# Designing a minibinder for an Anaerolineae oxidoreductase

The target is an oxidoreductase, or possibly one domain of it, from an Anaerolineae bacterium. Its binding site is largely helical and rich in aromatic side chains, with polar and charged groups among them.

Target sequence: MSETLYELAGGAAGMQRLASIFYRYVFNDPLMVPLFENPDDDHVGRMALFLGEYFGGPREHTKQRGGFYTAVAVHQPLSISDAQRDRWINYMMAACEEANLPQVVIDAFTPFIYSGAHAAQRNSRNGF

Starting 64-residue binder: MKKKERRKFLLEVLKDTDEEIKAVKKKIKEDKDPILREHYKNLIEFFSREQRDISKQLLKELKE

In silico complex, binder last:
């Protein structure tokens, strides 16, 4: 029986840890803070549910619809700069290392980290 | 966000998720690691669920 990447990454606790580390980096960076409209929102919890489902865990992100894409739509009038995109990528990669994710998890996640950041930037103001 | 801009955004997200599915299908052909192959199958289903949710949002906006 194959383990999922979710299980290899430590399950729900691993997802929470990864997201917590990532948002710690982001909220300590004044360039990144404006991209997140309310620092009191449970950004960590929402990302943890999304990543959990992404890695093959419980479908909690799907159940709680209206989080990810609706939040991105609210931010669409704001242009995401190349620097902000690159910092998002670098902080997520650094968070994967600090969280001690197995290399197989990091390798599988890395292409999506890049494609997702570029797509978010493209969709922010480039289509208008 | 204006209605027209949100509709365009949702359509672009559909395009992006379709590109993710295409990339994952290529990875399935290339990668032999059983753990990664199961992950790629999960991702196809994951992105398909996202597309379905986006399509439902677009339908609601047409009715409203």
């Amino acid at each position: 029986m194959s383990e999922t990447l979710y299980e290899l990454a430590g399950g729900a606790a691993g997802m929470q840890r990864l997201a917590s580390i990532f948002y710690r980096y982001v909220f300590n960076d004044p360039l990144m803070v404006p991209l997140f409209e309310n620092p009191d929102d449970d950004h960590v919890g929402r990302m943890a549910l999304f990543l959990g489902e992404y890695f093959g865990g419980p479908r909690e992100h799907t159940k709680q619809r209206g989080g990810f894409y609706t939040a991105v739509a609210v931010h669409q009038p704001l242009s995401i700069s190349d620097a902000q995109r690159d910092r998002w990528i670098n902080y997520m990669m650094a968070a994967c290392e600090e969280a001690n994710l197995p290399q197989v998890v990091i390798d599988a996640f890395t292409p999506f980290i890049y494609s997702g950041a570029h797509a978010a930037q493209r969709n922010s103001r480039n289509g208008f | 966000m204006k209605k027209k801009e949100r509709r365009k955004f949702l359509l672009e997200v559909l395009k992006d998720t379709d590109e993710e599915i295409k990339a994952v299908k290529k990875k399935i052909k290339e990668d032999k690691d059983p753990i990664l192959r199961e992950h790629y199958k999960n991702l196809i289903e994951f992105f398909s669920r996202e597309q379905r949710d986006i399509s439902k949002q677009l339908l609601k906006e047409l009715k409203e």

The binder meets the site with two helices. Helix 1 lies against target residues including Tyr69, Val72, Phe112 and Asn123, while helix 2 covers target Leu5, Tyr54 and their neighbours. Below, residues belong to the binder unless assigned to the target. All structures and changes in binding are computed predictions, not measurements. Each variant is compared with the baseline, the best design up to that point.

## Variant 1

How would affinity compare if the starting binder carried Glu12Ser + Asn42His?

It is predicted to be higher, and this becomes the baseline. On helix 1, Ser12 hydrogen-bonds to target Asn123, which glutamate only grazes. On helix 2, Asn42 bonds to the backbone of target Tyr54, whereas His42 also reaches that of target Glu53 and Gly56. Both new side chains seem better sized for their partners, though their contributions cannot be separated.

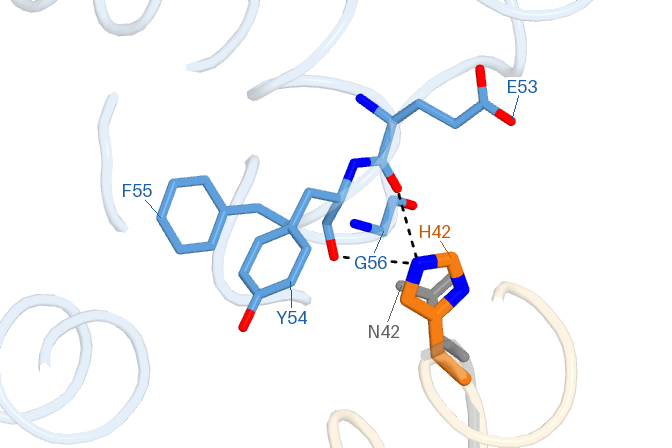
Asn42His beside target Glu53, Tyr54 and Gly56, with the old side chain gray, the new one orange and target residues blue. These views use one predicted model apiece and draw its polar contacts as dashes; some don't hold up in repeat predictions, and the text doesn't count them.

## Variant 2

Does Lys27Arg + Ile35Arg + His39Tyr improve binding?

No, predicted binding declines sharply. Position 27 stays peripheral, position 35 moves from target Leu8 to target Val104, and Tyr39 keeps histidine's packing while adding target Ala108 and a hydrogen bond to target Tyr54. These contacts do not explain the loss.

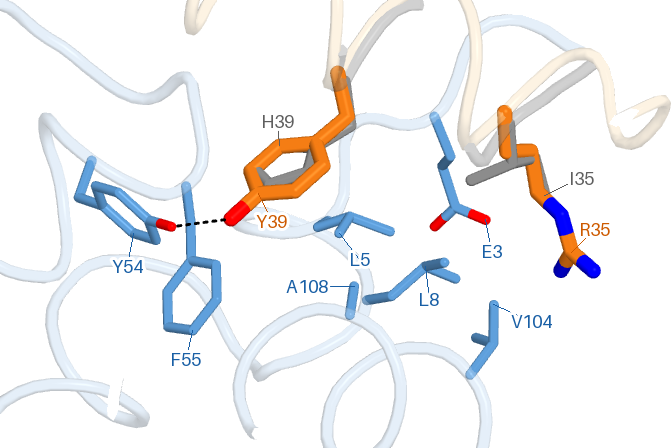
His39Tyr and Ile35Arg near target Leu5, Leu8, Tyr54 and Val104.

## Variant 3

Would Ile35Arg + Phe47Met + Glu50Ala make the binder better?

Probably not; it looks unchanged. Arg35 again rests on target Val104. Met47 loses target Phe112, and Ala50 gives up hydrogen bonds to the backbone of target Phe68 and Tyr69, but both still touch target Phe68. Those bonds may be dispensable, or offset by new packing elsewhere.

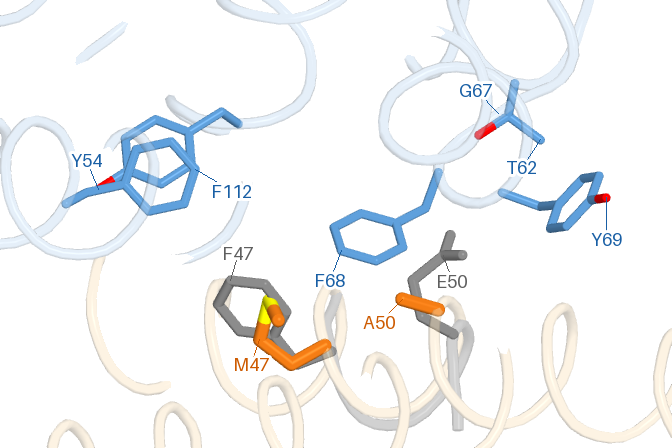
Glu50Ala and Phe47Met near target Phe68, Tyr69 and Phe112.

## Variant 4

Imagine the baseline with Phe9Met + Asp16Asn + Glu20Asp: how would its affinity compare?

It is predicted to be much lower. Met9 loses the ring's contacts with target Val72 and Asn123. Neutral Asn16 reduces a salt bridge with target Arg122 to a hydrogen bond, and the shorter Asp20 keeps target Ser115 but loses target Phe112. Conservative changes may add up along helix 1.

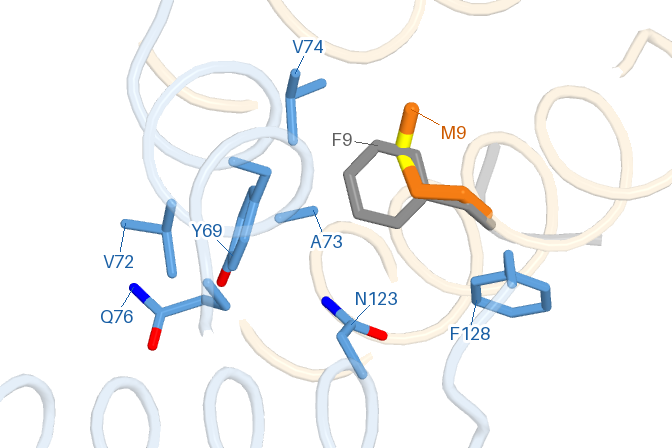
Phe9Met beside target Val72, Ala73, Asn123 and Phe128.

## Variant 5

Is binding improved by Thr17Arg + Glu20Thr + Leu43Trp?

No, it is expected to fall steeply. The binder cannot be placed reliably, so its new contacts are unknown. Threonine may be too short to replace Glu20 against target Phe112 and Ser115, or tryptophan too large for Leu43's place against target Tyr54.

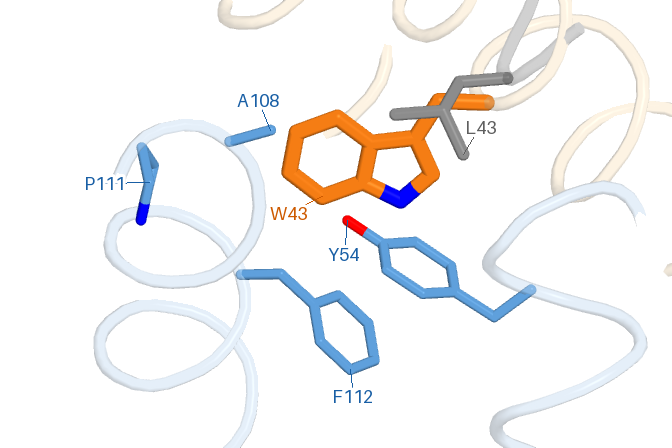
Leu43Trp with target Tyr54, Ala108 and Phe112.

## Variant 6

Would His39Lys + Leu43Phe + Glu50Gln help?

Probably not; it looks far worse. Lys39 reaches the backbone of target Glu3 but abandons target Tyr54 and Phe55. Phe43 adds packing and Gln50 keeps a backbone bond, while Ile35 and Leu36 lose their hydrophobic partners. This end of helix 2 may sit less snugly.

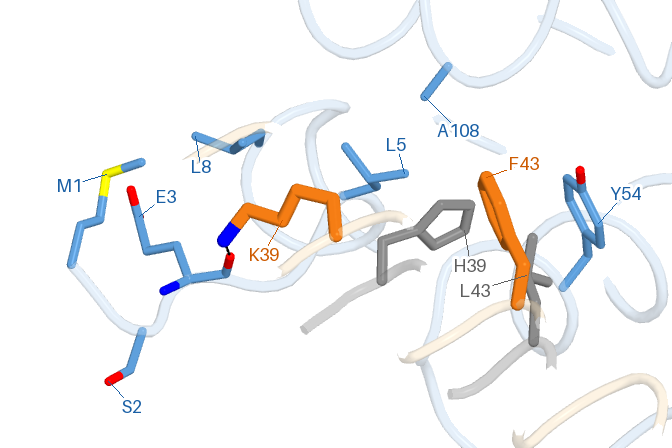
His39Lys and Leu43Phe near target Glu3, Leu5, Tyr54 and Ala108.

## Variant 7

What happens to affinity with Asp16Ser + Phe47Leu + Glu50Tyr?

It is predicted to drop greatly, and no dependable bound arrangement emerges. In the baseline, Asp16 pairs with target Arg122, and Phe47 lies against target Phe68 and Phe112. Removing both the charge and the ring is a plausible cause, though a bulky Tyr50 could contribute.

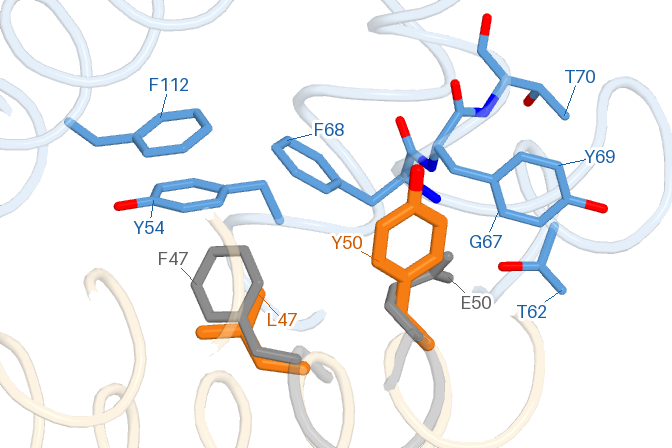
Glu50Tyr and Phe47Leu laid onto the baseline's pose, near target Phe68, Tyr69 and Phe112.

## Variant 8

Does the Ile35Phe + Glu50Gln + Asp53Ser version bind better?

No, modelled binding is on a par. Phe35 extends from target Leu8 to target Thr4 and Leu5, Gln50 touches target Phe68 without glutamate's backbone bonds, and position 53 stays marginal. Leu36 and His39 lose some packing, so gains and losses may cancel.

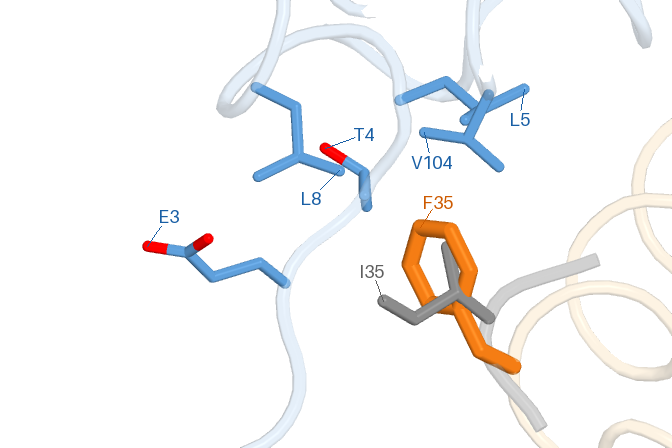
Ile35Phe beside target Thr4, Leu5 and Leu8.

## Variant 9

Would Lys8Phe + Phe47Leu + Glu50Leu make a better binder?

Probably not; it looks much worse. The binder settles differently, with Phe8 finding no stable partner, Leu47 missing target Phe112, and Leu50 lying against target Gly56. As in variant 7, losing the Phe47 ring may help unseat it.

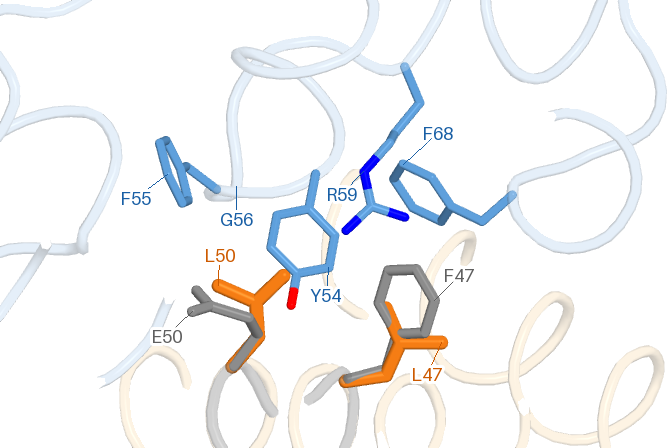
Glu50Leu and Phe47Leu near target Gly56 and Phe68, with the old binder laid onto the new pose.

## Variant 10

How would Met1His + Ser12Ile affect affinity?

Computed affinity is lower. At the binder's tip, His1 loses methionine's contact with target Gln76. Ile12 leans on target Arg122 but has no hydroxyl to bond with target Asn123. Either loss could matter.

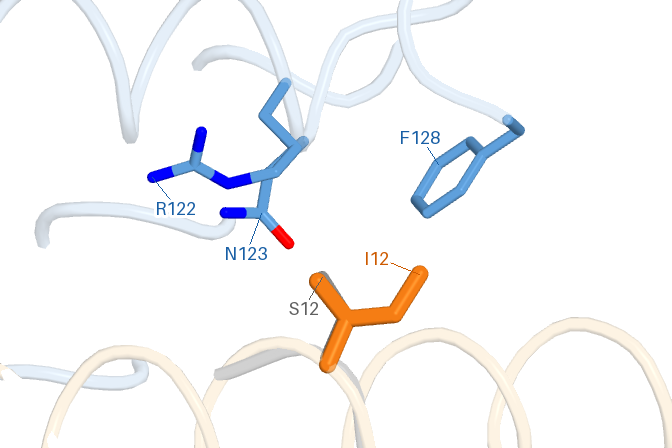
Ser12Ile beside target Arg122, Asn123 and Phe128.

## Variant 11

Does Val13Ile + Ile35Val + Glu50Ala improve binding?

Yes, predicted binding improves greatly, and all three mutations enter the baseline. Ile13 meets the same target residues as valine, Phe68, Tyr69 and Val72, perhaps filling that hydrophobic patch better. Val35 only skims the surface, and Ala50 retains target Phe68 without placing a charge beside it. Arg6, Phe9 and Thr17 gain contacts with target Tyr69 or Phe68, suggesting a closer fit, but no single mutation can be credited.

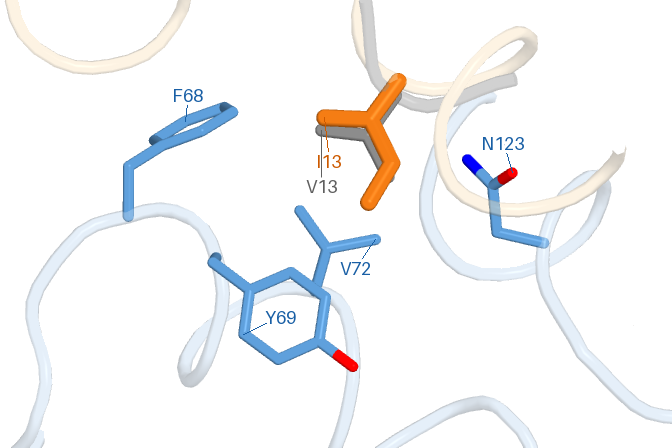
Val13Ile beside target Phe68, Tyr69 and Val72.

## Variant 12

Would Ser12Asn + Glu20Lys be an improvement?

Probably not; it looks far worse. Asn12 loses the hydrogen bond to target Asn123. Lys20 reverses the charge and loses the bond to target Ser115, although it still lies on target Phe112. Packing alone may be insufficient here, since lysine cannot accept a hydrogen bond as glutamate does.

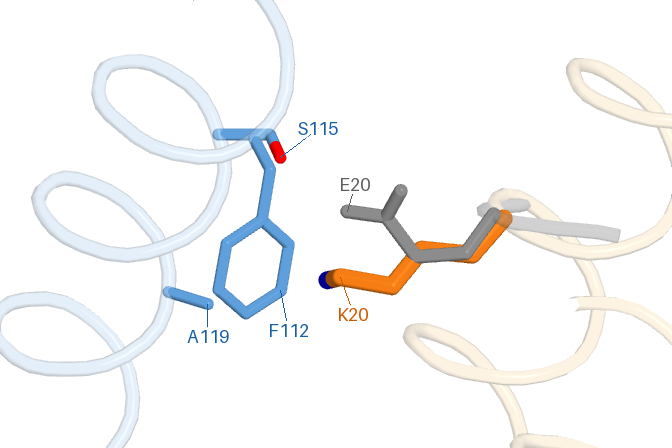
Glu20Lys beside target Phe112, Ser115 and Ala119.

## Variant 13

Suppose the baseline carries Leu36Arg + His39Phe + Ala50Gly: how does affinity compare?

It is expected to be lower. Arg36 and Phe39 both broaden their packing, reaching target Ala108. However, Gly50 scarcely meets target Phe68, and Ile13 loses target Phe68 and Tyr69. Loosening this patch may outweigh the gains, and glycine also tends to destabilize helices.

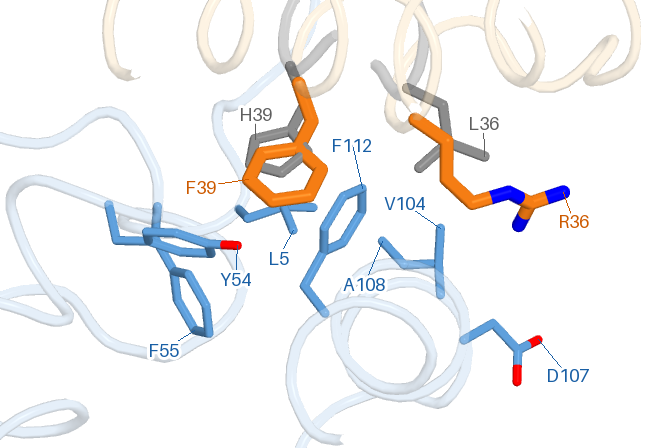
His39Phe and Leu36Arg near target Tyr54, Val104, Ala108 and Phe112.

## Variant 14

Is binding stronger with Arg6His + Phe9Leu + Arg49Glu?

No, it is predicted to stay about level. His6 preserves a hydrogen bond to target Tyr69. Glu49 turns a like-charge encounter with target Arg59 into a salt bridge, while Leu9 loses target Tyr69, Val72 and Gln76. Better charge pairing may offset poorer packing.

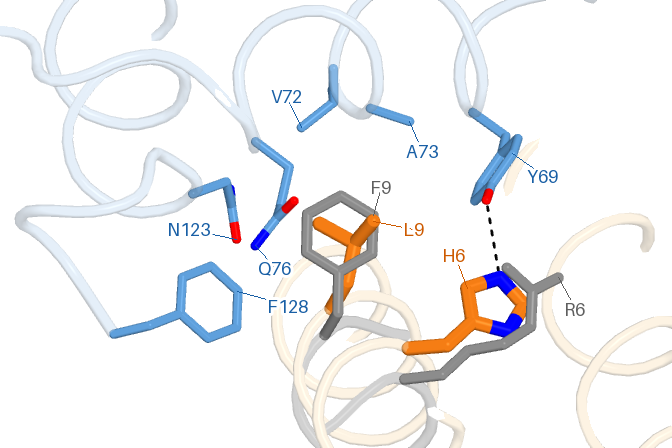
Phe9Leu and Arg6His near target Tyr69, Val72 and Gln76.

## Variant 15

Would the binder benefit from Asp16Leu + Glu20Asp + Leu36Glu?

Probably not; it looks much worse. Leu16 trades polar bonds with target Arg122 and Asn123 for hydrophobic contact, Asp20 loses target Phe112 and Ser115, and Glu36 brings negative charge near target Asp107. Each is a plausible cost.

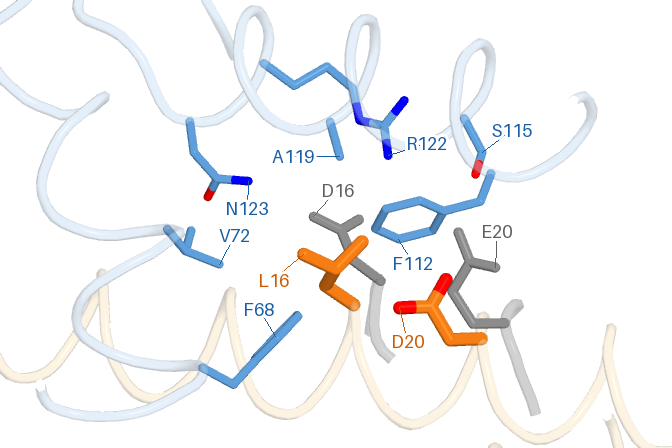
Asp16Leu and Glu20Asp near target Phe112, Ser115, Arg122 and Asn123.

## Variant 16

Where would Phe9Tyr + Glu38Lys + Gln57Lys leave affinity?

It is predicted to be higher, making this the baseline. Tyr9 keeps much of the ring's packing, though not with target Val72 or Ala73. Lys38 bonds to the backbone of target Ser2, where glutamate has no lasting contact, and Lys57 rests on target Tyr69 as glutamine does. The new bond may help, but its effect is not isolated.

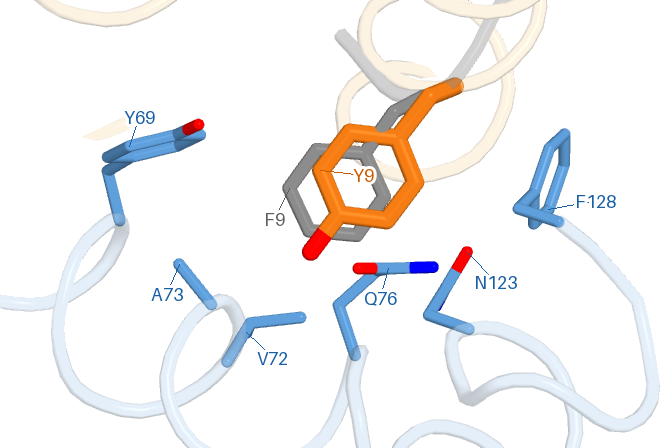
Phe9Tyr beside target Tyr69, Gln76, Asn123 and Phe128.

## Variant 17

Does Glu20Lys + Lys38Ala + Phe47Leu strengthen binding?

No, modelled binding declines steeply. The binder shifts, and Lys20 meets the backbone of target Glu53 instead of target Phe112 and Ser115. Neither Ala38 nor Leu47 holds a steady contact. This fits the idea that Glu20 and Phe47 help position the helices.

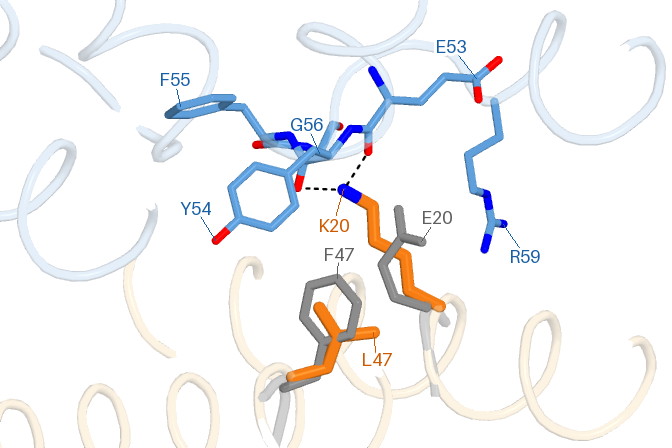
Glu20Lys and Phe47Leu near target Glu53 and Tyr54, with the old binder laid onto the new pose.

## Variant 18

Would Arg6Tyr + Ile13Trp make the binder better?

Probably not; it looks worse. Tyr6 gains a hydrogen bond to target Tyr69, while Trp13 leaves that residue and spreads to target Phe68, Ala119, Ala120 and Asn123. Phe47 loses target Phe68 and Ile54 loses target Tyr69, suggesting that the large ring disturbs neighbouring packing.

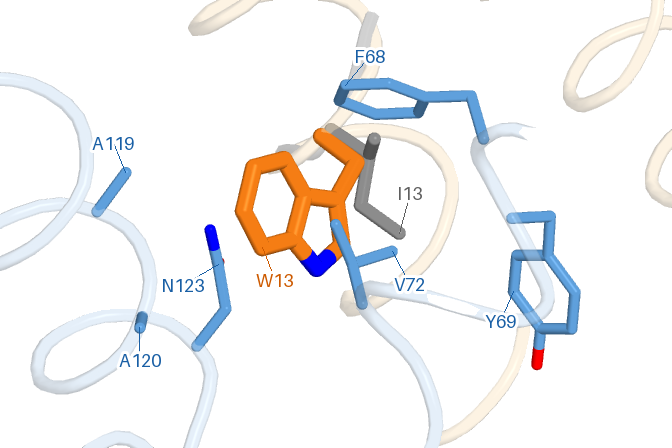
Ile13Trp among target Phe68, Val72, Ala119 and Asn123.

## Which design comes out best?

Variant 16 does, with predicted binding far better than the starting design's and a confidently modelled interface. It carries Phe9Tyr + Glu12Ser + Val13Ile + Ile35Val + Glu38Lys + Asn42His + Glu50Ala + Gln57Lys.

Final sequence: MKKKERRKYLLSILKDTDEEIKAVKKKIKEDKDPVLRKHYKHLIEFFSRAQRDISKKLLKELKE

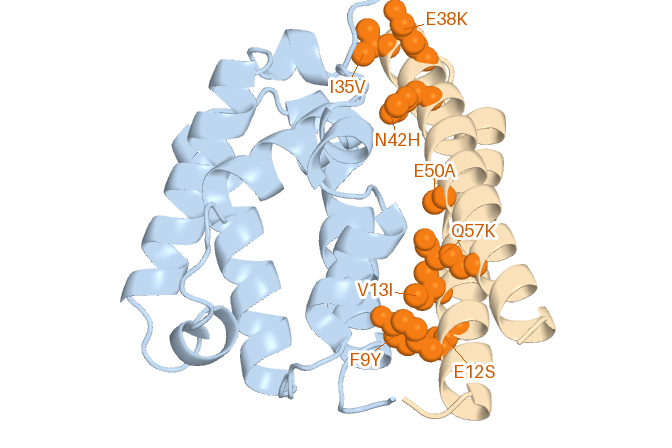
The final complex, with the target pale blue, the binder pale orange and side chains changed from the start as orange spheres.

## What does this target want from a binder?

Because the mutations come in groups, individual preferences are inferences. On helix 1, the predictions favor an aromatic residue at 9 against target Tyr69 and Phe128, a small hydrogen-bonding residue at 12 for target Asn123, and a medium branched hydrophobe at 13 against target Tyr69 and Val72. They also favor keeping Asp16 for target Arg122 and Glu20 for target Phe112 and Ser115.

On helix 2, they favor His39 against target Leu5, Tyr54 and Phe55, His42 along the adjacent target backbone, and Phe47 spanning target Phe68 and Phe112. Leu43 and the never-mutated Phe46 cover target Tyr54, alanine suffices at 50, and Lys38 reaches target Ser2. Position 35 appears more tolerant.

The predictions argue against removing Asp16's charge, shortening Glu20 or reversing its charge, replacing His39, enlarging Leu43, and using leucine at 47 or tryptophan at 13. Extra contacts alone are a poor guide, particularly when they displace existing ones.